The target is a bacterial PII signal transducing protein.

Target sequence: MTMKEIRAIVRPSRLERLRTELRAIPNFPGVTIFKAEGFTAPAAVDKRTVKDELTDFSDKLMVCVIVEESMVEPIRQAIVAACRTGQIGDGLVWTVDIGEMHRIRDGGAVS

Starting minibinder sequence: NVDEYDNSEAGIRARALSLFREAARMYKNGEGVTAEELERFMQMMHRRFGISPEELLAIIRRV

Co-folded model of the target and the binder:
Amino acid sequence: MTMKEIRAIVRPSRLERLRTELRAIPNFPGVTIFKAEGFTAPAAVDKRTVKDELTDFSDKLMVCVIVEESMVEPIRQAIVAACRTGQIGDGLVWTVDIGEMHRIRDGGAVS
Amino acid sequence: NVDEYDNSEAGIRARALSLFREAARMYKNGEGVTAEELERFMQMMHRRFGISPEELLAIIRRV
């Protein structure tokens, strides 16, 4: 059993879509979300996007999900689907290998 | 074109000002931008780029 961490930097305006998509995944283990600052130049200014851009310009969310390797692709696809707008600044999603992992509750190794 | 974006500090600042002008215009025209949203963005512009509140208010008056 190989555990991975999925990380993403996403637009805060997409948070509710992300929550909805992740909750629909069977046996979803949970998500941790951090507030972050980052700067992405806005695409062309458009009245339809201005309100989202006022939030998303400097504010980002970091998303962290820890899963078995078999779950990585479905979760990556859900993150992309929920968070994409098609514009520059949609963010990134990647995976990180986890070395040794332990439960805090009992100190036991997760294997 | 993504490759032609100016990602320098000056380029980012210029695009933030362009966004601010459009938001200010929409606020004045009643087009869905609230005073609170505009004020929050002004505070960020002051904090991040050092643009004075007086300068930002002058922009609002002109648009």
């Amino acid at each position: 059993m190989t555990m991975k961490e999925i990380r993403a930097i996403v637009r805060p305006s997409r948070l509710e879509r992300l929550r909805t998509e992740l909750r629909a995944i069977p046996n979803f283990p949970g998500v941790t979300i951090f507030k972050a600052e980052g700067f992405t130049a806005p695409a062309a200014v458009d009245k339809r996007t201005v309100k989202d851009e006022l939030t998303d310009f400097s504010d980002k969310l970091m998303v962290c999900v820890i899963v078995e390797e078999s779950m990585v692709e479905p979760i990556r696809q859900a993150i992309v689907a929920a968070c994409r707008t098609g514009q520059i600044g949609d963010g990134l999603v990647w995976t990180v290998d986890i070395g040794e992992m332990h439960r805090i509750r009992d100190g036991g190794a997760v294997s | 074109n993504v490759d032609e974006y100016d990602n320098s500090e000056a380029g980012i600042r210029a695009r933030a000002l362009s966004l601010f002008r459009e938001a200010a215009r929409m606020y004045k025209n009643g087009e869905g931008v609230t005073a609170e949203e505009l004020e929050r963005f002004m505070q960020m512009m002051h904090r991040r780029f050092g643009i004075s509140p007086e300068e930002l208010l002058a922009i609002i008056r002109r648009v």

Every structure and binding outcome here comes from computation, and nothing has been measured.

## Design 1: positions 7 and 16

What happens if we mutate the binder's asparagine 7 to phenylalanine and alanine 16 to serine? In the starting design, our template, Asn7 grazes the target's Ala41 from a loop, while Ala16 in the first helix rests against the target's Phe57.

Predicted affinity falls, and the binder has no reliable placement. A polar hydroxyl may suit the aromatic ring less well than a methyl does, though either mutation could be responsible.

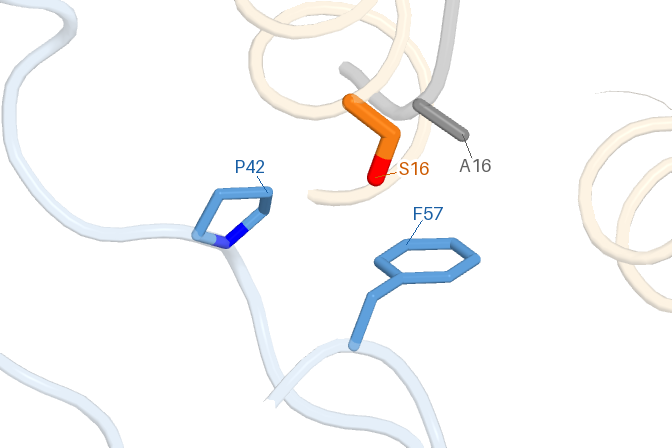
Alanine 16 to serine near target Pro42 and Phe57, with old side chains gray, new ones orange and target residues blue in all close-ups. Dashes in these pictures mark polar contacts in a single prediction; the discussion ignores those that don't recur across predictions.

## Design 2: positions 16 and 40

How does the binder fare with alanine 16 to methionine and arginine 40 to isoleucine? Ala16 touches target Phe57, and Arg40 in the second helix forms a salt bridge with target Asp59.

The pair is predicted to be harmful, leaving the pose uncertain. Isoleucine cannot form that bridge, and methionine may crowd a space that fits alanine.

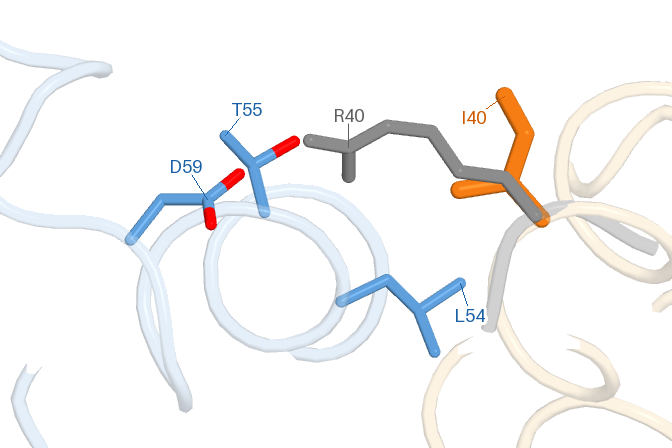
Arginine 40 to isoleucine, overlaid on the template pose, near target Leu54, Thr55 and Asp59.

## Design 3: positions 5, 16 and 18

What about tyrosine 5 to alanine, alanine 16 to asparagine and serine 18 to alanine? The binder's Tyr5 lies against target Ala41, Pro42 and Ile88, its Ala16 meets Phe57, and its Ser18 brushes Val45.

Predicted affinity is lower, with no dependable pose. Every replacement of Ala16 so far is larger, which suggests limited room there, although none comes alone.

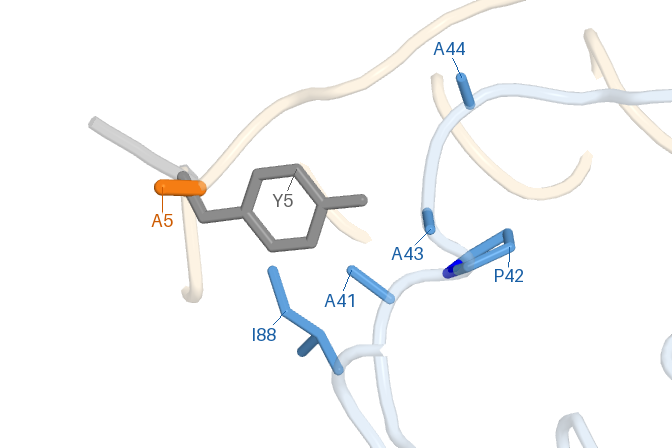
Tyrosine 5 to alanine, overlaid on the template pose, near target Ala41, Pro42 and Ile88.

## Design 4: positions 5, 33 and 44

What follows from tyrosine 5 to leucine, valine 33 to glutamine and methionine 44 to phenylalanine? On the target, Tyr5 contacts Ala41, Pro42 and Ile88, loop residue Val33 skims Val50, Lys51 and Leu54, and Met44 in the second helix meets Phe57 and Ser58.

These mutations lower predicted affinity, and the binder's position becomes unclear. A rigid ring may fit less well than flexible methionine, but its effect is not isolated.

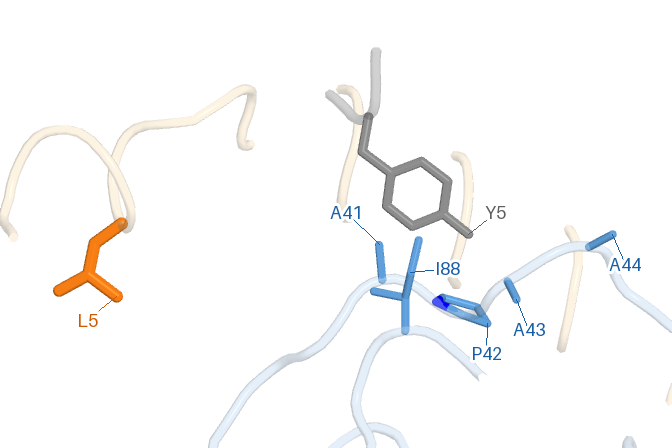
Tyrosine 5 to leucine, overlaid on the template pose, near target Ala41, Pro42 and Ile88.

## Design 5: positions 5, 12 and 15

What do tyrosine 5 to glutamate, isoleucine 12 to glutamine and arginine 15 to tyrosine do? Tyr5 touches the target's Ala41, Pro42 and Ile88. In the first helix, Ile12 contacts target Phe57 and Arg15 contacts target Pro42.

Predicted affinity rises sharply, and this becomes the template. The binder's Tyr15 nestles among target Ala41, Pro42, Ala44, Val45 and Phe57 and hydrogen-bonds to Glu53. Its Gln12 meets target Phe39 and Ala41, while its Glu5 keeps only Ile88. Binder Glu4 and Asp6 gain backbone hydrogen bonds to target Ala43 and Ala41, respectively. Binder Leu19 reaches target Val45, and Met26 loses target Lys47.

Tyrosine plausibly suits position 15 because its ring covers nonpolar surface while its hydroxyl finds a carboxylate. Still, the credit belongs to the mutations together.

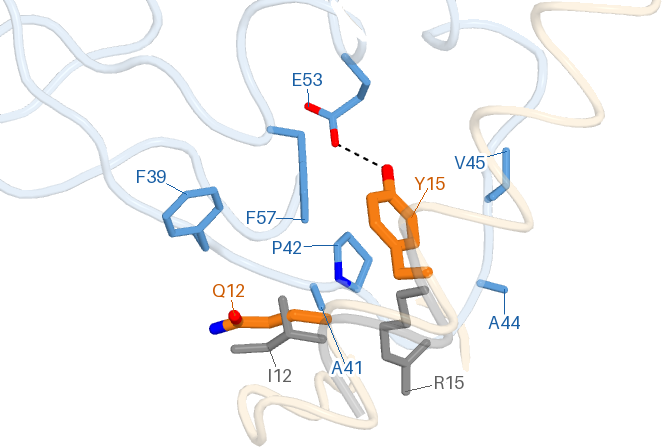
Arginine 15 to tyrosine and isoleucine 12 to glutamine, with target Phe39, Ala41, Pro42, Val45, Glu53 and Phe57.

## Design 6: positions 7 and 37

How do asparagine 7 to phenylalanine and glutamate 37 to glutamine compare with this template? The binder's Asn7 now hydrogen-bonds to the backbone of target Ala41. Its Glu37, in the second helix, lies against target Lys51 and forms a salt bridge with it.

Predicted affinity is far lower, and no clear pose emerges. Phenylalanine lacks the hydrogen-bonding amide and glutamine lacks the charge, so either loss could matter.

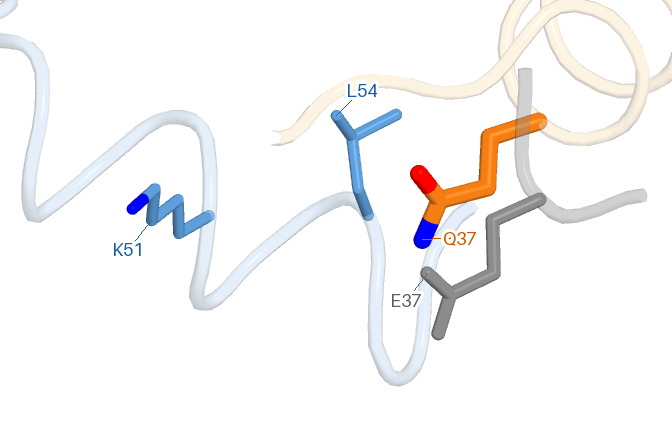
Glutamate 37 to glutamine near target Lys51 and Leu54.

## Design 7: positions 4 and 7

Where do glutamate 4 to proline and asparagine 7 to leucine lead? Both binder residues hydrogen-bond to the target's backbone, Glu4 through its own backbone to Ala43, and Asn7 to Ala41.

The combination is predicted to be very harmful, with the pose unresolved. Leucine resembles asparagine in size but has no polar side-chain atoms, and proline may distort the loop.

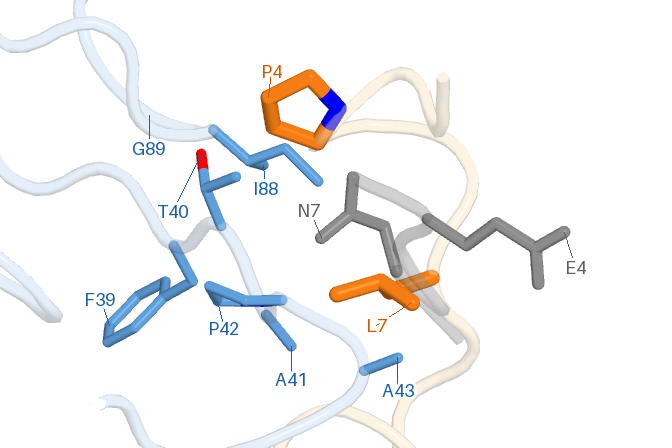
Glutamate 4 to proline and asparagine 7 to leucine, overlaid on the template pose, near target Ala41, Ala43 and Ile88.

## Design 8: positions 4 and 49

What if we mutate glutamate 4 to phenylalanine and phenylalanine 49 to methionine? Glu4 bonds to the backbone of target Ala43, and Phe49 in the second helix leans on target Phe57.

Predicted affinity falls steeply, without a trustworthy pose. Since phenylalanine could in principle keep a backbone bond, the lost aromatic pairing at position 49 is a reasonable, unproven suspect.

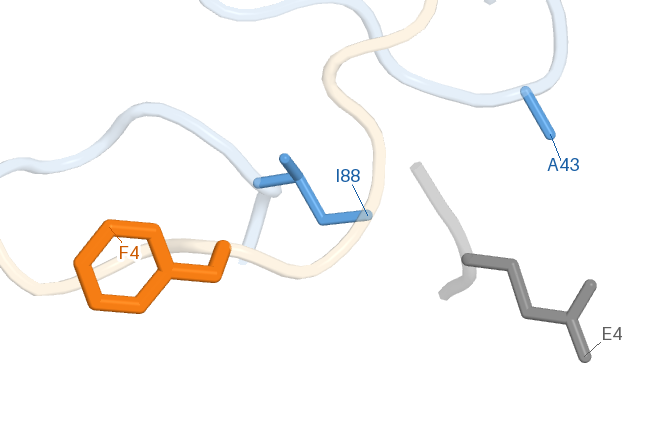
Glutamate 4 to phenylalanine, overlaid on the template pose, near target Ala43 and Ile88.

## Design 9: positions 5 and 44

What comes of glutamate 5 to glycine with methionine 44 to isoleucine? The binder's Glu5 touches target Ile88, and its Met44 lies against target Phe57 and Ser58.

A large drop in predicted affinity follows, and the placement is uncertain. Glycine may loosen the loop, while branched isoleucine may lack methionine's reach.

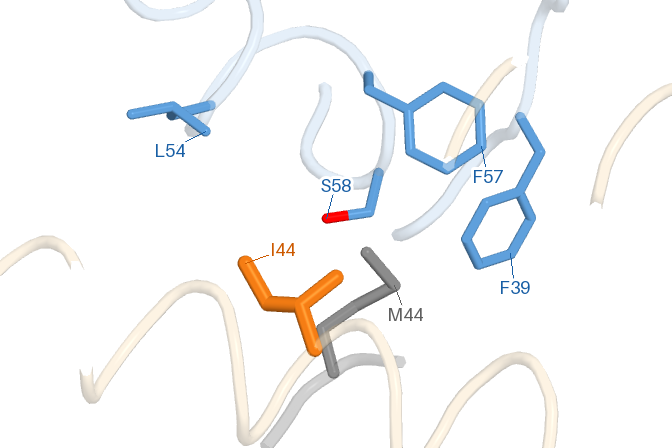
Methionine 44 to isoleucine, overlaid on the template pose, near target Phe39, Leu54, Phe57 and Ser58.

## Design 10: positions 37 and 44

And glutamate 37 to tyrosine with methionine 44 to asparagine? The binder's Glu37 pairs with target Lys51, while its Met44 covers target Phe57 and Ser58.

Predicted affinity is much lower, with no settled pose. The design gives up both a charge pair and a long nonpolar side chain, and both losses may contribute.

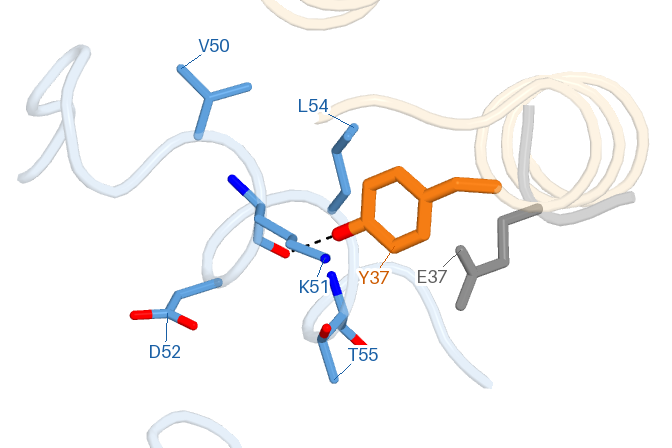
Glutamate 37 to tyrosine near target Val50, Lys51, Asp52, Leu54 and Thr55.

## Design 11: positions 7 and 41

How does the interface respond to asparagine 7 to leucine and phenylalanine 41 to tryptophan? Asn7 bonds to the backbone of target Ala41, and Phe41 in the second helix sits against target Leu54 and Phe57.

This pair is predicted to be strongly harmful, leaving the pose in doubt. Tryptophan may be too bulky, but losing Asn7's hydrogen bond could be enough.

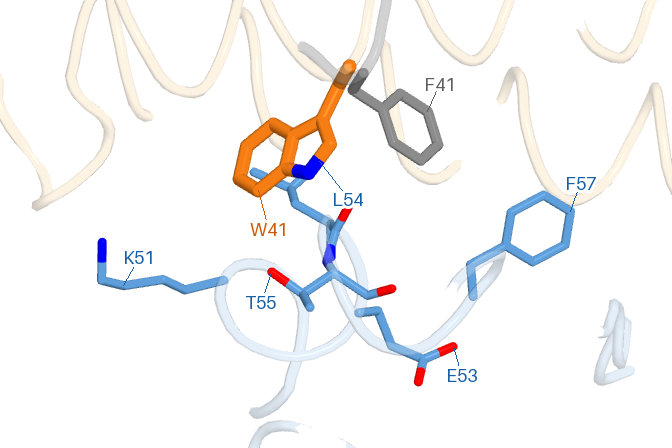
Phenylalanine 41 to tryptophan, overlaid on the template pose, near target Lys51, Leu54 and Phe57.

## Design 12: positions 4, 6 and 15

What is the effect of glutamate 4 to leucine, aspartate 6 to asparagine and tyrosine 15 to tryptophan? Glu4 and Asp6 make backbone bonds to target Ala43 and Ala41. Tyr15 sits between the target's Ala41 to Val45 loop and Phe57, bonding to Glu53.

Predicted affinity plunges, and no reliable pose remains. Tryptophan is larger than tyrosine and lacks its hydroxyl, so it may fit poorly, though the loop mutations could also count.

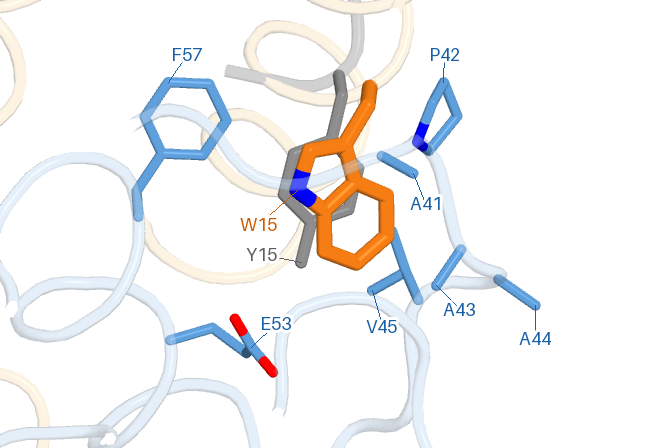
Tyrosine 15 to tryptophan near target Ala41, Pro42, Val45, Glu53 and Phe57.

## Design 13: positions 5 and 11

What happens with glutamate 5 to tyrosine, the starting residue, and glycine 11 to glutamate? Glu5 contacts target Ile88, and Gly11 in the first helix only grazes target Ala41.

The mutations are predicted to be helpful, and both pass into a new template. Tyr5 now lies against target Gly91 and Leu92 and hydrogen-bonds to Gly91's backbone, a different site from its original one. Glu11 still only grazes target Ala41.

The binder's Asn7 settles against target Ala41, and its Gln12 leaves Ala41, touches Phe57 and bonds to Phe39's backbone. The backbone bonds from binder Glu4 and Asp6 disappear, so they seem dispensable. Tyrosine may anchor the rearranged loop, while glutamate may steady the helix better than glycine.

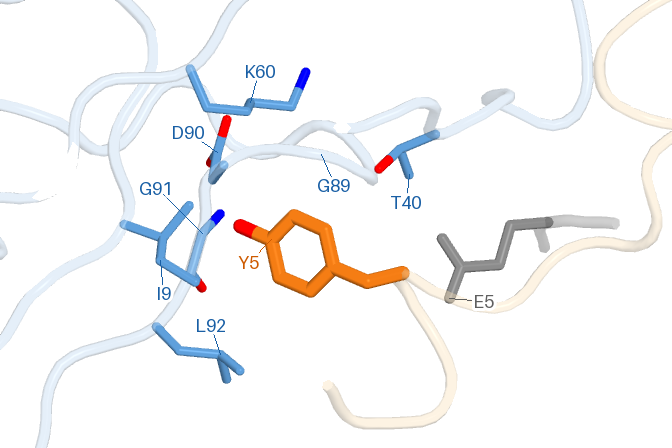
Glutamate 5 to tyrosine, with the old binder overlaid on the new pose, near target Ile9, Gly91 and Leu92.

## Design 14: positions 7 and 37

What do asparagine 7 to phenylalanine and glutamate 37 to tyrosine do here? The binder's Asn7 rests on and bonds to target Ala41, and its Glu37 forms the salt bridge with target Lys51.

Predicted affinity falls a long way, with no convincing pose. As in design 6, the likely cost is losing these polar interactions.

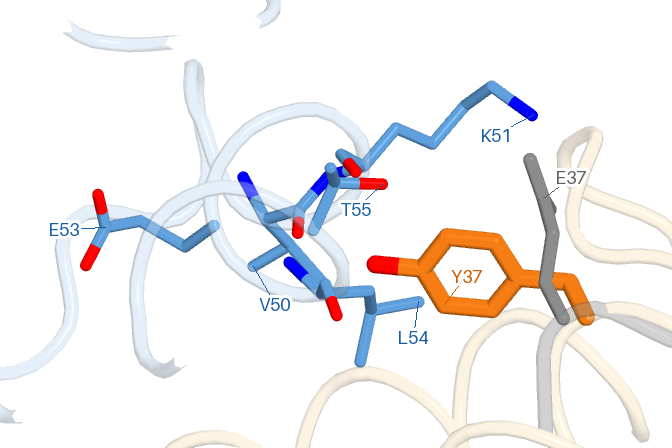
Glutamate 37 to tyrosine, overlaid on the template pose, near target Val50, Lys51 and Leu54.

## Design 15: positions 18, 37 and 47

What about serine 18 to threonine, glutamate 37 to proline and arginine 47 to glutamate? Ser18 brushes target Val45. In the second helix, the binder's Glu37 pairs with target Lys51, and its Arg47 pairs with the target's own Glu37.

The set is predicted to be severely harmful, and the pose is unclear. Proline may disrupt the helix as well as a salt bridge, and the charge reversal probably repels the target's glutamate.

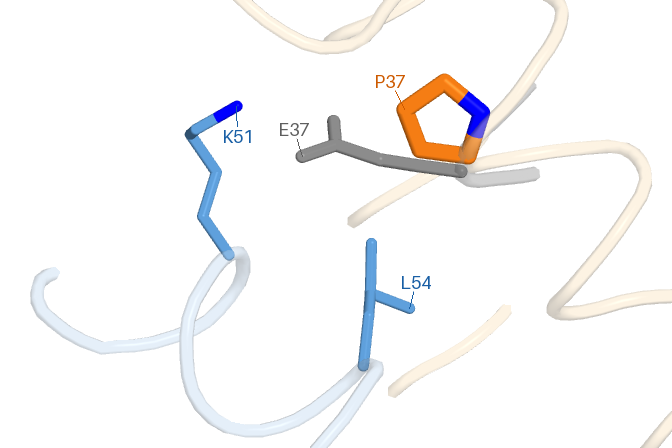
Glutamate 37 to proline, overlaid on the template pose, near target Lys51 and Leu54.

## Design 16: positions 4 and 26

How do glutamate 4 to isoleucine and methionine 26 to isoleucine fare? Glu4 now touches target Ile88, and Met26 in the first helix touches target Val50.

They are predicted to be harmless, with no clear gain, so the template stays. Binder Ile4 meets target Leu92 and Ile26 keeps target Val50, although binder Glu22 loses Val50. Exchanging one nonpolar contact for another apparently costs little here.

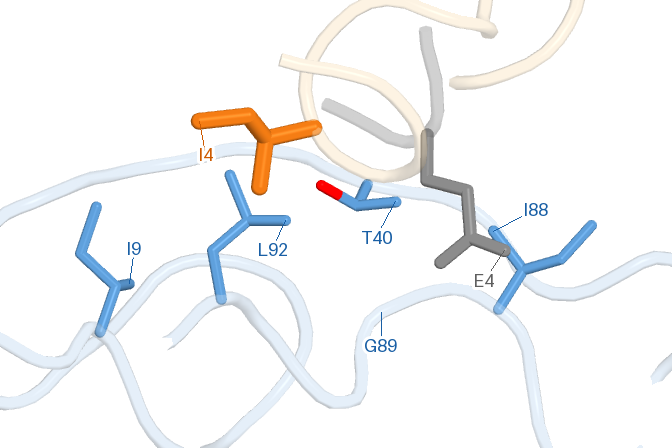
Glutamate 4 to isoleucine near target Ile9, Ile88 and Leu92.

## Design 17: positions 5 and 15

What follows from tyrosine 5 to aspartate and tyrosine 15 to arginine? Tyr5 engages target Gly91 and Leu92, while Tyr15 spans the target's Ala41 to Val45 loop, Glu53 and Phe57.

Predicted affinity is far lower, without a dependable pose. Design 5 improves with an acidic residue at position 5, which points toward the loss of Tyr15, though it does not prove it.

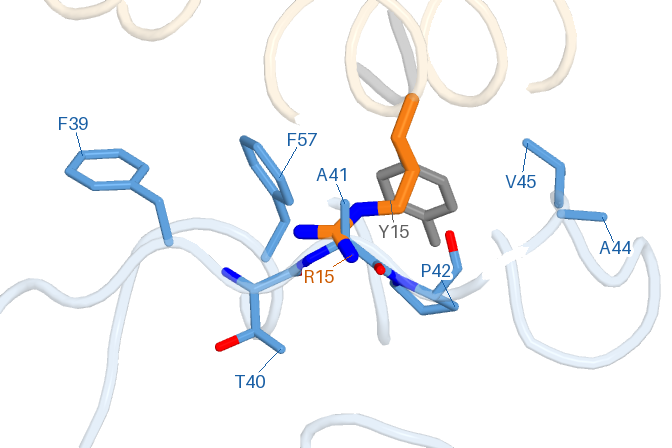
Tyrosine 15 to arginine, overlaid on the template pose, near target Ala41, Pro42, Val45 and Phe57.

## Design 18: positions 5, 33 and 37

What results from tyrosine 5 to arginine, valine 33 to asparagine and glutamate 37 to methionine? The binder's Tyr5 meets target Gly91 and Leu92, its Val33 touches Leu54, and its Glu37 pairs with Lys51.

Predicted affinity drops heavily, and the binder's placement is unresolved. The salt bridge is again impossible, and putting polar groups beside the target's leucines may add to the cost.

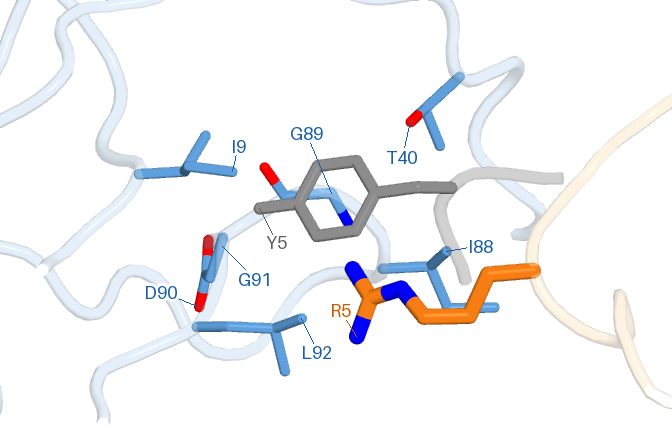
Tyrosine 5 to arginine near target Ile9, Ile88, Gly91 and Leu92.

## What the target wants

Design 13 is the best overall, with a confidently modelled interface and far higher predicted affinity than the start. Its net mutations are glycine 11 to glutamate, isoleucine 12 to glutamine and arginine 15 to tyrosine.

Final sequence: NVDEYDNSEAEQRAYALSLFREAARMYKNGEGVTAEELERFMQMMHRRFGISPEELLAIIRRV

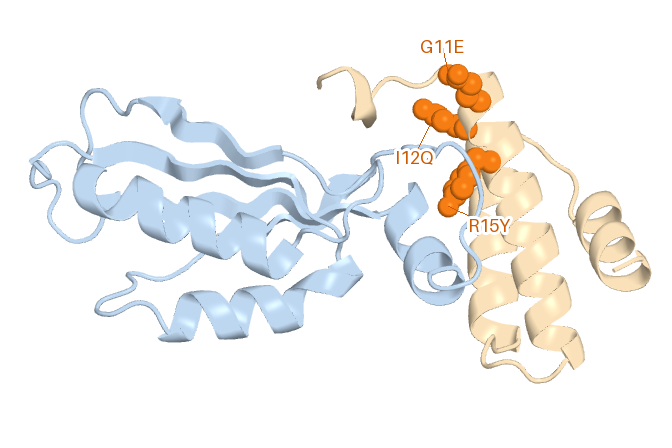
The final complex, with the target pale blue, the binder pale orange and side chains that differ from the start as orange spheres.

The predictions favor nonpolar cover for the target's Val50, Leu54 and Phe57, supplied by the binder's small Ala16 and Ala23, aliphatic Leu19 and Val33, flexible Met44, and aromatic Phe41 and Phe49. They favor tyrosine at binder position 15, combining a ring against the target's loop with a hydroxyl for Glu53.

Around this core, they favor side chains that can hydrogen-bond to the target's backbone: Tyr5 to Gly91, Asn7 to Ala41 and Gln12 to Phe39. Charges should be complementary, with an acid at binder position 37 for target Lys51 and a base at position 47 for target Glu37. Binder positions 4 and 26 appear to tolerate isoleucine.

The predictions argue against enlarging the binder's Ala16, replacing its Tyr15 or Met44, making position 7 nonpolar, or removing the charge at position 37. Because mutations always come in combination, each preference for a single position remains an inference.